# Design review: a nanobody against a DUF488 family protein

The nanobody covered a largely helical surface of a DUF488 family protein from the Terrabacteria group, where exposed aliphatic side chains lay among charged and polar ones. All structures and binding outcomes here came from computation, not measurement.

Target: MPNRPFVPSARRKRAYRGTRARIADNIRLKRIYDPPSEDDGYRVLSTRYWPRGVPKSAVDDYTTKTAPSRALLREFKHEGLAWEDYVPLYLDEMQSEEAKSAIKRLAERAKSGSMTLMCICEDARRCHRSLLKNLIIEAAR

Starting nanobody: EVQLVESGGGLVQAGESLRLSCAASGSDSMIILMGWYRQPPGKQREGVAAILSDGEELYAESVKGRFAISKANAKNTVYLQMNSLRPEDTAVYYCKVYAGFKSYWGQGTQVTVSS

In silico complex, binder last:
């Protein structure tokens, strides 16, 4: 009978790769107007304003603290701010204590189950949702 | 805390190329964004190029097609290949890294393009 575990633990290798990949797999991006799915898990709306025609029962959580500021949203939507310039500005705004606290709270939820981040924008890749997903993954580590 | 080491600047003639590098060290935090800003003489700092953790590349309109950003993940190092340089590209180039909910800046490296 072998008497000791002096070999490297397989758990350690899987933990590093699995933790980050598992958290990322837990987080989906959808529009609030897309049909709900059982796979959505914890449904989080992150917008500056409550969208028209959406009942409160459509979401499990709503936070403005992870949405762009009114000024930044206006610059991006109405004043021609390019996505390339928006990205670093949004990330700068998420350095606030309020934003960090909200992101850490969402990270804890993402550790324990599926979560869907929602906004009204059609293209998730050009929306704060895609950046917020990465911030949540970082905070969950 | 993240520490940044920039290199690769210098004096070149219009039409030539330079490659900037920026190595990040000192933190276990995931790096969300790595890239460059530049400050031309007498002007405000402006964004040049960045790469996000998911691989998306961002470019200022003035450098699209001439500059290419890339990342060596094993070294936490970002590179900016600057081709077809123009006198207007003359600036101090600053590396920027966003990690751990903070922005970090390099000390700057001078790029001078003579005509």
């Amino acid at each position: 009978m072998p008497n000791r575990p002096f070999v490297p633990s397989a758990r350690r290798k899987r933990a590093y790769r699995g933790t980050r990949a598992r958290i990322a797999d837990n987080i989906r991006l959808k529009r609030i107007y897309d049909p709900p799915s059982e796979d959505d898990g914890y449904r989080v709306l992150s917008t500056r304003y409550w969208p028209r025609g959406v009942p409160k029962s459509a979401v499990d959580d709503y936070t403005t603290k992870t949405a762009p500021s009114r000024a930044l949203l206006r610059e991006f939507k109405h004043e021609g701010l390019a996505w390339e310039d928006y990205v670093p500005l949004y990330l700068d705004e998420m350095q606030s204590e309020e934003a960090k606290s909200a992101i850490k709270r969402l990270a804890e939820r993402a550790k324990s189950g599926s979560m869907t981040l929602m906004c009204i924008c059609e293209d998730a890749r050009r929306c704060h949702r895609s950046l917020l997903k990465n911030l949540i993954i970082e905070a969950a580590r | 805390e993240v520490q940044l080491v920039e290199s690769g600047g210098g004096l070149v003639q219009a039409g030539e190329s330079l490659r900037l590098s920026c190595a990040a060290s000192g933190s276990d935090s995931m790096i969300i964004l790595m890239g460059w800003y530049r400050q031309p003489p007498g002007k405000q700092r402006e964004g040049v190029a960045a790469i996000l953790s998911d691989g998306e590349e961002l470019y200022a309109e003035s450098v699209k097609g001439r500059f290419a950003i890339s990342k060596a993940n094993a070294k936490n190092t970002v590179y900016l290949q600057m081709n077809s340089l123009r006198p207007e590209d003359t600036a101090v180039y600053y590396c920027k890294v966003y990690a751990g909910f903070k922005s970090y800046w390099g000390q700057g490296t001078q790029v001078t393009v003579s005509s």

Numbering runs sequentially along each chain, without an antibody scheme. Each variant was built on and compared with the best design so far, called the reference, which was initially the starting nanobody.

## 1. M30I/Y98H/K102S

In CDR1, Met30 lay against target Arg20, Ile137 and Glu138. In CDR3, Tyr98 contacted target Leu91 and Gln95 and hydrogen-bonded to the Leu91 backbone, while Lys102 grazed Gln95. The replacements were expected to leave binding about as it was, and were not kept.

Ile30 preserved methionine's contacts. His98 lost the backbone bond but touched target Pro88 and Leu91 and bonded to Asp92, possibly an even trade.

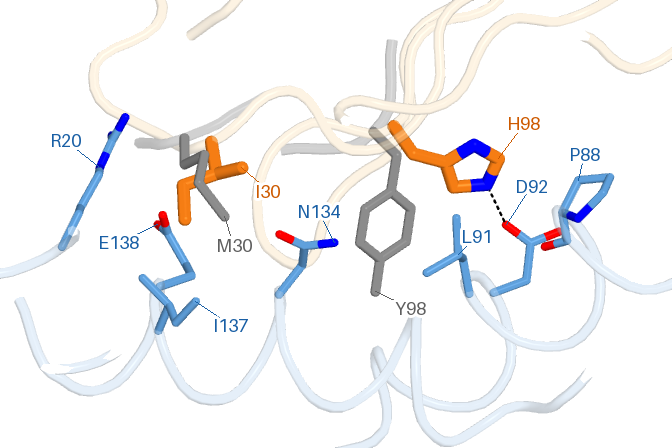
M30I and Y98H near target Arg20, Leu91, Asp92 and Glu138, with old side chains gray, new ones orange and target residues blue. Here and below, any dashes link polar atoms that lie close in one sampled model; only those that persist from model to model count as bonds in the text.

## 2. S53K/Y98V/F101G

Ser53 in CDR2 only brushed target Asn134, Tyr98 rested on Leu91 and Gln95, and Phe101 in CDR3 met target Lys100, Ile103 and Leu135. Swapped into the reference, these replacements severely impaired predicted binding.

No reliable pose emerged. Removing two aromatic rings plausibly cost much nonpolar contact, although the lysine may also have contributed.

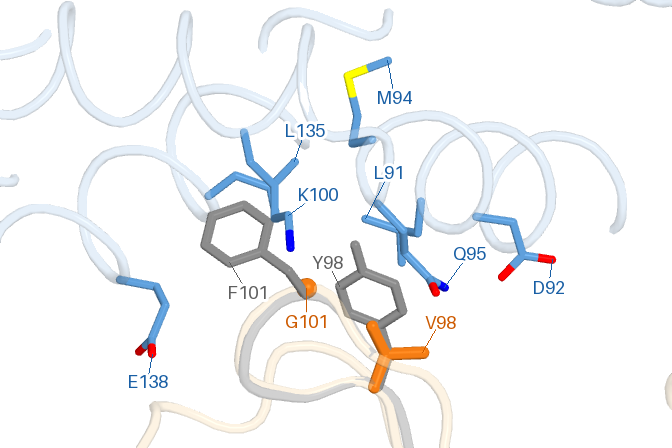
F101G and Y98V, laid onto the earlier design's pose, near target Leu91, Gln95, Lys100 and Leu135.

## 3. Y98S

Tyr98, the ring over target Leu91 and Gln95, was replaced alone. Carrying Y98S, the binder was computed to bind far worse than the reference.

Ser98 made no lasting target contact, and binder Ile32 shifted from target Asn134 to Leu135. Serine kept a hydroxyl but was probably too short to reach the surface the ring had covered.

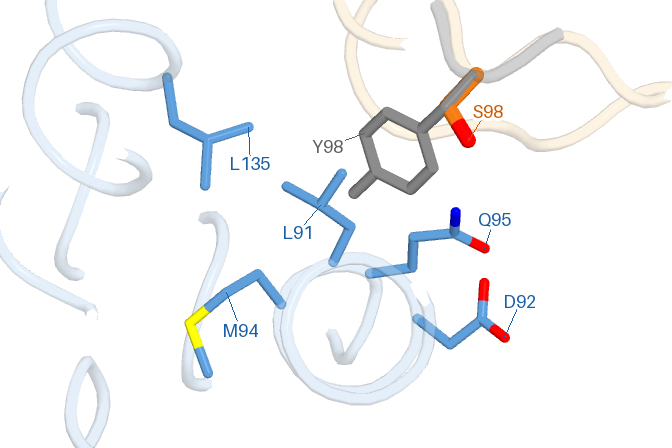
Y98S beside target Leu91, Gln95 and Leu135.

## 4. Y98F

This replacement removed only the hydroxyl from Tyr98, which had bonded to the backbone of target Leu91. Y98F was expected to improve binding, and the variant became the reference.

Phe98 still covered target Leu91 and Gln95. Binder Ile32 gained contact with target Leu135, and binder Leu33 with Pro88, while binder Ser103 now bonded to Gln95 through its backbone. The ring apparently mattered more than the hydroxyl, whose loss may have let the neighbouring nonpolar surfaces settle together.

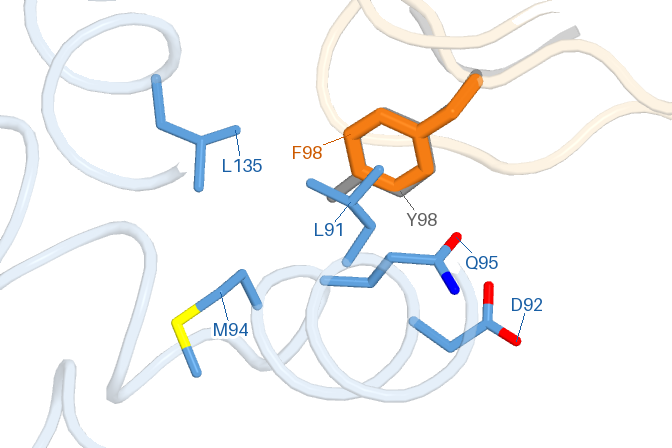
Y98F beside target Leu91, Met94, Gln95 and Leu135.

## 5. L33I/L52P/S103P

Leu33 in CDR1 touched target Pro88 and Leu91, Leu52 in CDR2 touched Val87, and Ser103 in CDR3 bonded to Asp92 and Gln95. Introduced into the reference, the replacements sharply weakened modelled binding.

The binder could not be placed with confidence. Proline restricts the backbone and lacks an amide hydrogen, so either proline might have distorted its loop, but no replacement was isolated.

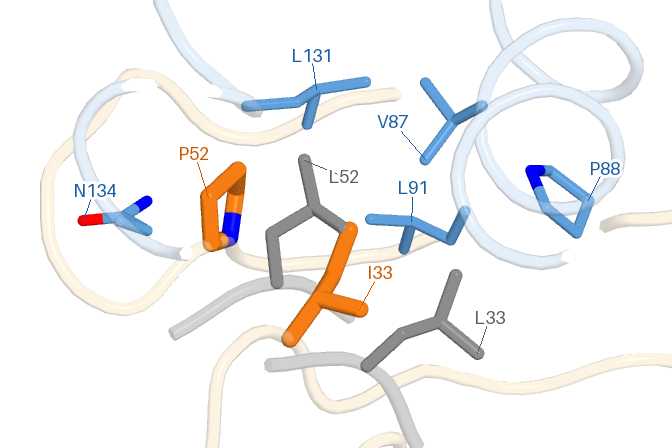
L33I and L52P near target Val87, Pro88 and Leu91.

## 6. E56Q/Y59E/S103T

In CDR2, Glu56 hydrogen-bonded to target Trp83 and Tyr59 skimmed Glu84. Binder Ser103 bonded to target Asp92 and Gln95. With these replacements, the binder surpassed the reference in predicted binding and took its place.

Gln56 kept the Trp83 bond and added one to the backbone of target Arg125, plausibly because an amide can donate hydrogen bonds where a carboxylate cannot. Thr103 retained serine's partners, and Glu59 stayed peripheral. Elsewhere, binder Asp54 formed a salt bridge with Arg125, while binder Asp28 and Ser29 gained bonds to target Arg20 and Glu138, respectively. This variant alone could not apportion the credit.

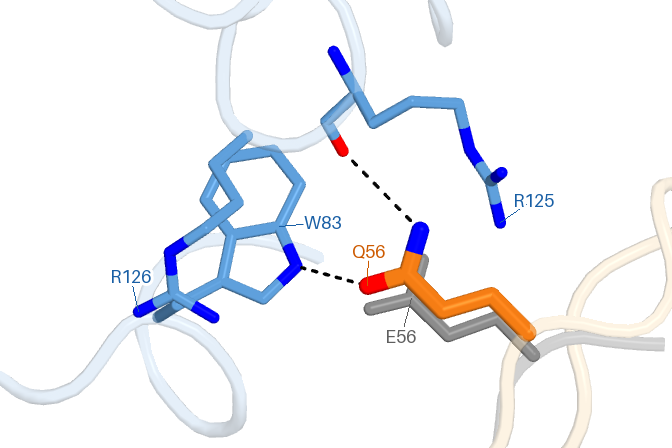
E56Q beside target Trp83, Arg125 and Arg126.

## 7. D28E/S29Y/F98N

In CDR1, the Asp28 backbone bonded to target Arg20 and Arg141, and Ser29 bonded to Glu138. Binder Phe98 covered target Leu91, Gln95 and Leu135. The combination was expected to weaken binding greatly.

Asn98 scarcely reached the target, Glu28 kept only the Arg141 bond, and Tyr29 leaned on Glu138 without bonding. Binder Ser53 and Asp54 also lost polar links. Losing the ring at 98 was a likely cause, given Y98S, though the CDR1 replacements may have added to it.

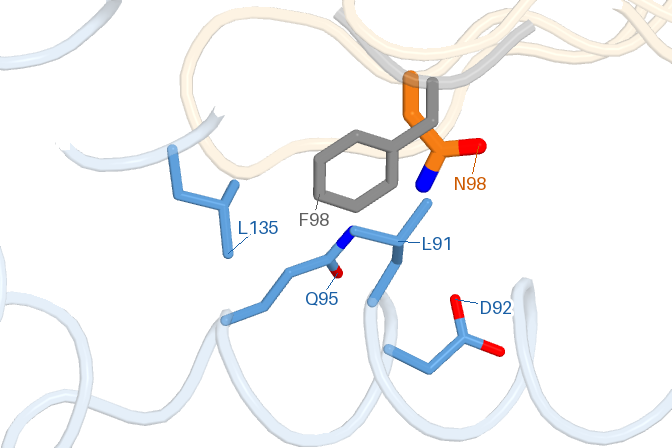
F98N near target Leu91, Asp92, Gln95 and Leu135.

## 8. M30I

Binder Met30 contacted target Arg20, Asn134 and Ile137, and its backbone bonded to Glu138. Placed in the reference, M30I made little difference to computed binding and was not adopted.

Ile30 exchanged contact with Asn134 for contact with Glu138 and kept the rest. Either nonpolar side chain seemed adequate, and the backbone bond survived with both.

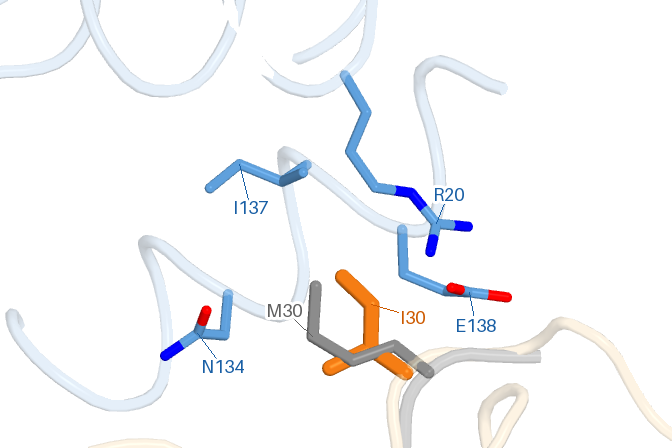
M30I among target Arg20, Asn134, Ile137 and Glu138.

## 9. I32E/S53V/F101D

Ile32 in CDR1 sat against target Leu91, Asn134 and Leu135, and binder Ser53 bonded to Asn134. Binder Phe101 nestled among target Lys100, Ile103, Leu135, Glu138 and Ala139. Carrying these replacements, the binder fell far below the reference in predicted binding.

There was no dependable pose to inspect. Carboxylates are costly to bury and probably suited these largely nonpolar sites poorly, especially near target Glu138. Valine also lacked serine's bonding hydroxyl.

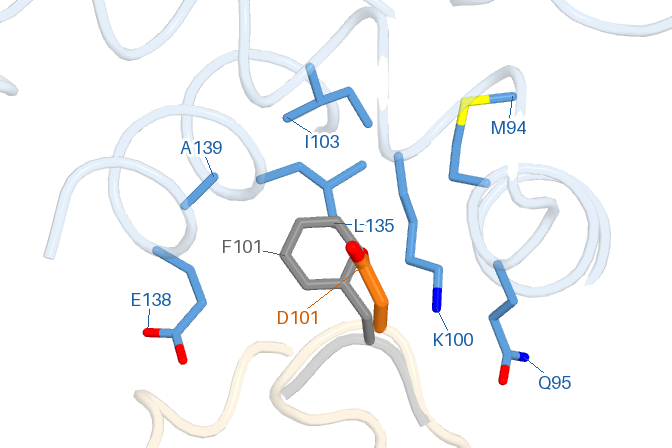
F101D, laid onto the earlier design's pose, near target Lys100, Ile103, Leu135 and Glu138.

## 10. F101W/T103I

Binder Phe101 occupied the site around target Ile103 and Leu135, while the binder's own Thr103 bonded to target Asp92 and Gln95. The pair was expected to reduce binding substantially.

Trp101 gained a backbone bond to Gln95 but lost contact with target Leu135 and Glu138. The new isoleucine touched Asp92 without bonding, and CDR2 lost its links to target Arg125. An oversized ring, the missing hydroxyl or both could have been responsible.

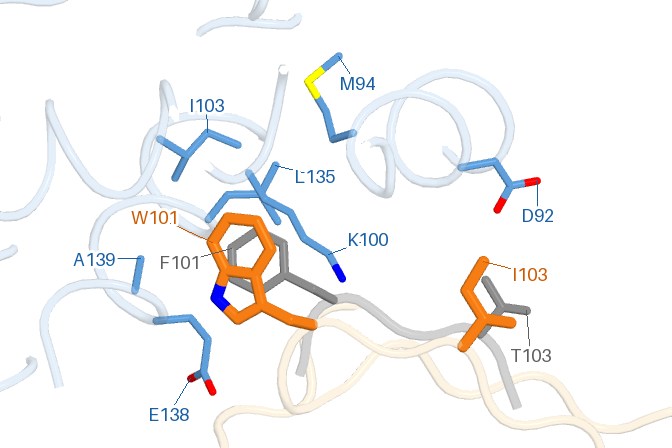
F101W and T103I near target Asp92, Lys100, Ile103 and Leu135.

## 11. S29A/L33Y

Binder Ser29 bonded to target Glu138, and binder Leu33 lay on Pro88 and Leu91. Swapped into the reference, S29A/L33Y boosted predicted binding, and both replacements were carried forward.

Tyr33 spanned target Val87, Pro88 and Leu91, whereas Ala29 made only glancing contacts. Broader coverage by the ring may have outweighed losing the Ser29 bond, the Asp54 salt bridge and binder Tyr37's contact with Pro88, but neither replacement was tested alone.

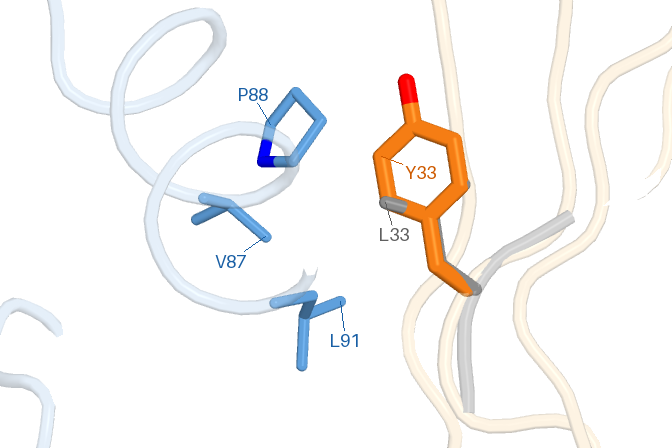
L33Y beside target Val87, Pro88 and Leu91.

## 12. A29S/L58Y

Binder Ala29 lightly touched target Arg20, Glu138 and Arg141, and Leu58 in CDR2 rested on Glu84 and Val87. Bearing A29S/L58Y, the binder was modelled as binding less well than the reference.

Ser29 recovered its Glu138 bond. Tyr58 contacted target Trp83 and Glu84 but not Val87, and binder Gln56 lost its bonds to Trp83 and Arg125. The bulkier ring may have displaced that glutamine.

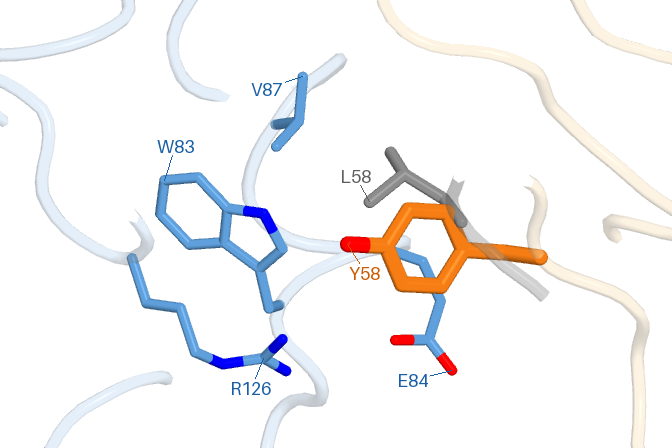
L58Y near target Trp83, Glu84 and Val87.

## 13. D28N

In this reference, binder Asp28 bonded through its backbone to target Tyr16 and Arg20. D28N was expected to leave binding essentially unchanged, so aspartate stayed.

Asn28 also used its backbone, now with target Arg20 and Arg141, suggesting that side-chain charge mattered little here.

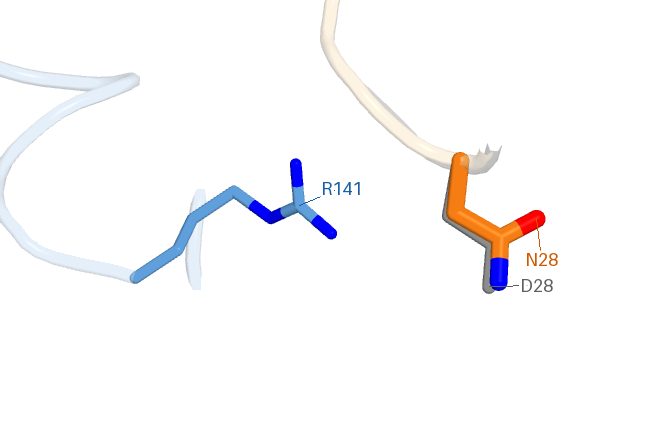
D28N beside target Arg141.

## 14. I32T/G100N

Binder Ile32 bridged target Leu91, Asn134 and Leu135, while Gly100 in CDR3 just grazed Glu138. Introduced into the reference, these replacements impaired computed binding.

Thr32 retained only Leu91, and Asn100 found no consistent partner. Binder Phe98 lost contact with target Leu135, and binder Phe101 with Glu138. The smaller, more polar threonine probably loosened the nonpolar cluster, although replacing glycine could also have reshaped CDR3.

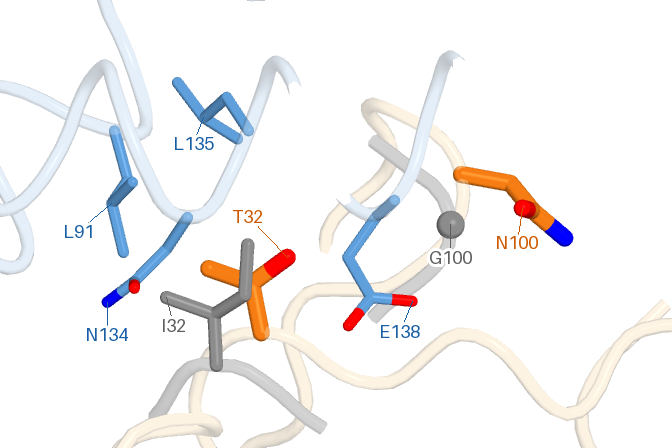
I32T and G100N near target Leu91, Asn134, Leu135 and Glu138.

## 15. E59Y

Binder Glu59, in marginal contact with target Glu84, was returned to tyrosine. Carrying E59Y, the binder roughly matched the reference in predicted binding, and the reference stood.

Tyr59 remained marginal, and binder Asp28 gained a backbone bond to target Arg141. The gain in variant 6 therefore more likely came from E56Q, S103T or both.

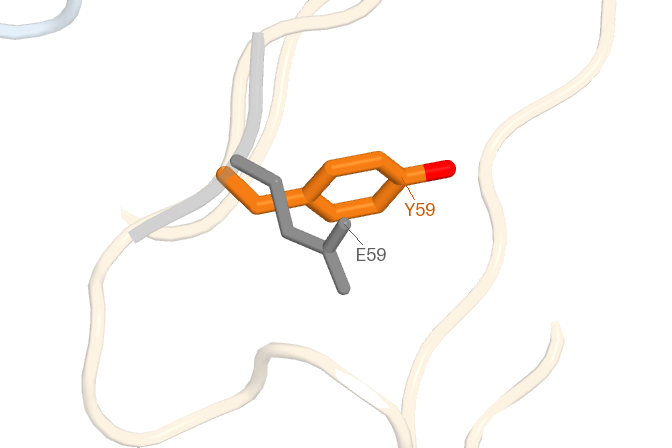
E59Y, with no target residue close enough to be drawn.

## The final design and the target's preferences

The best design was variant 11, carrying S29A/L33Y/E56Q/Y59E/Y98F/S103T relative to the start. It was predicted to bind far better than the starting nanobody, with a confidently modelled interface.

Final nanobody: EVQLVESGGGLVQAGESLRLSCAASGSDAMIIYMGWYRQPPGKQREGVAAILSDGQELEAESVKGRFAISKANAKNTVYLQMNSLRPEDTAVYYCKVFAGFKTYWGQGTQVTVSS

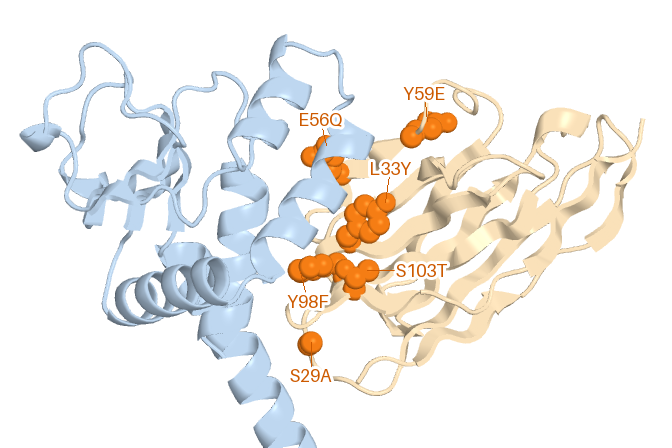
The whole final complex, with the target pale blue, the binder pale orange and side chains that differ from the start as orange spheres.

The predictions favored a nonpolar core over target Val87, Pro88, Leu91 and Leu135, supplied by binder Ile32 and the rings of Tyr33, Phe98 and Phe101, with Leu52 and Leu58 alongside. Around it they favored neutral hydrogen-bonding side chains: binder Ser53 for target Asn134, Gln56 for target Trp83 and the Arg125 backbone, and Thr103 for target Asp92 and Gln95. Binder positions 28, 30 and 59 tolerated the single replacements tried.

The clearest thing to avoid was losing the ring at binder position 98. On the weaker evidence of combined replacements, the predictions also disfavored polar residues at 32, glycine, aspartate or tryptophan at 101, tyrosine at 58, proline at 52, and loss of the hydroxyl at 103.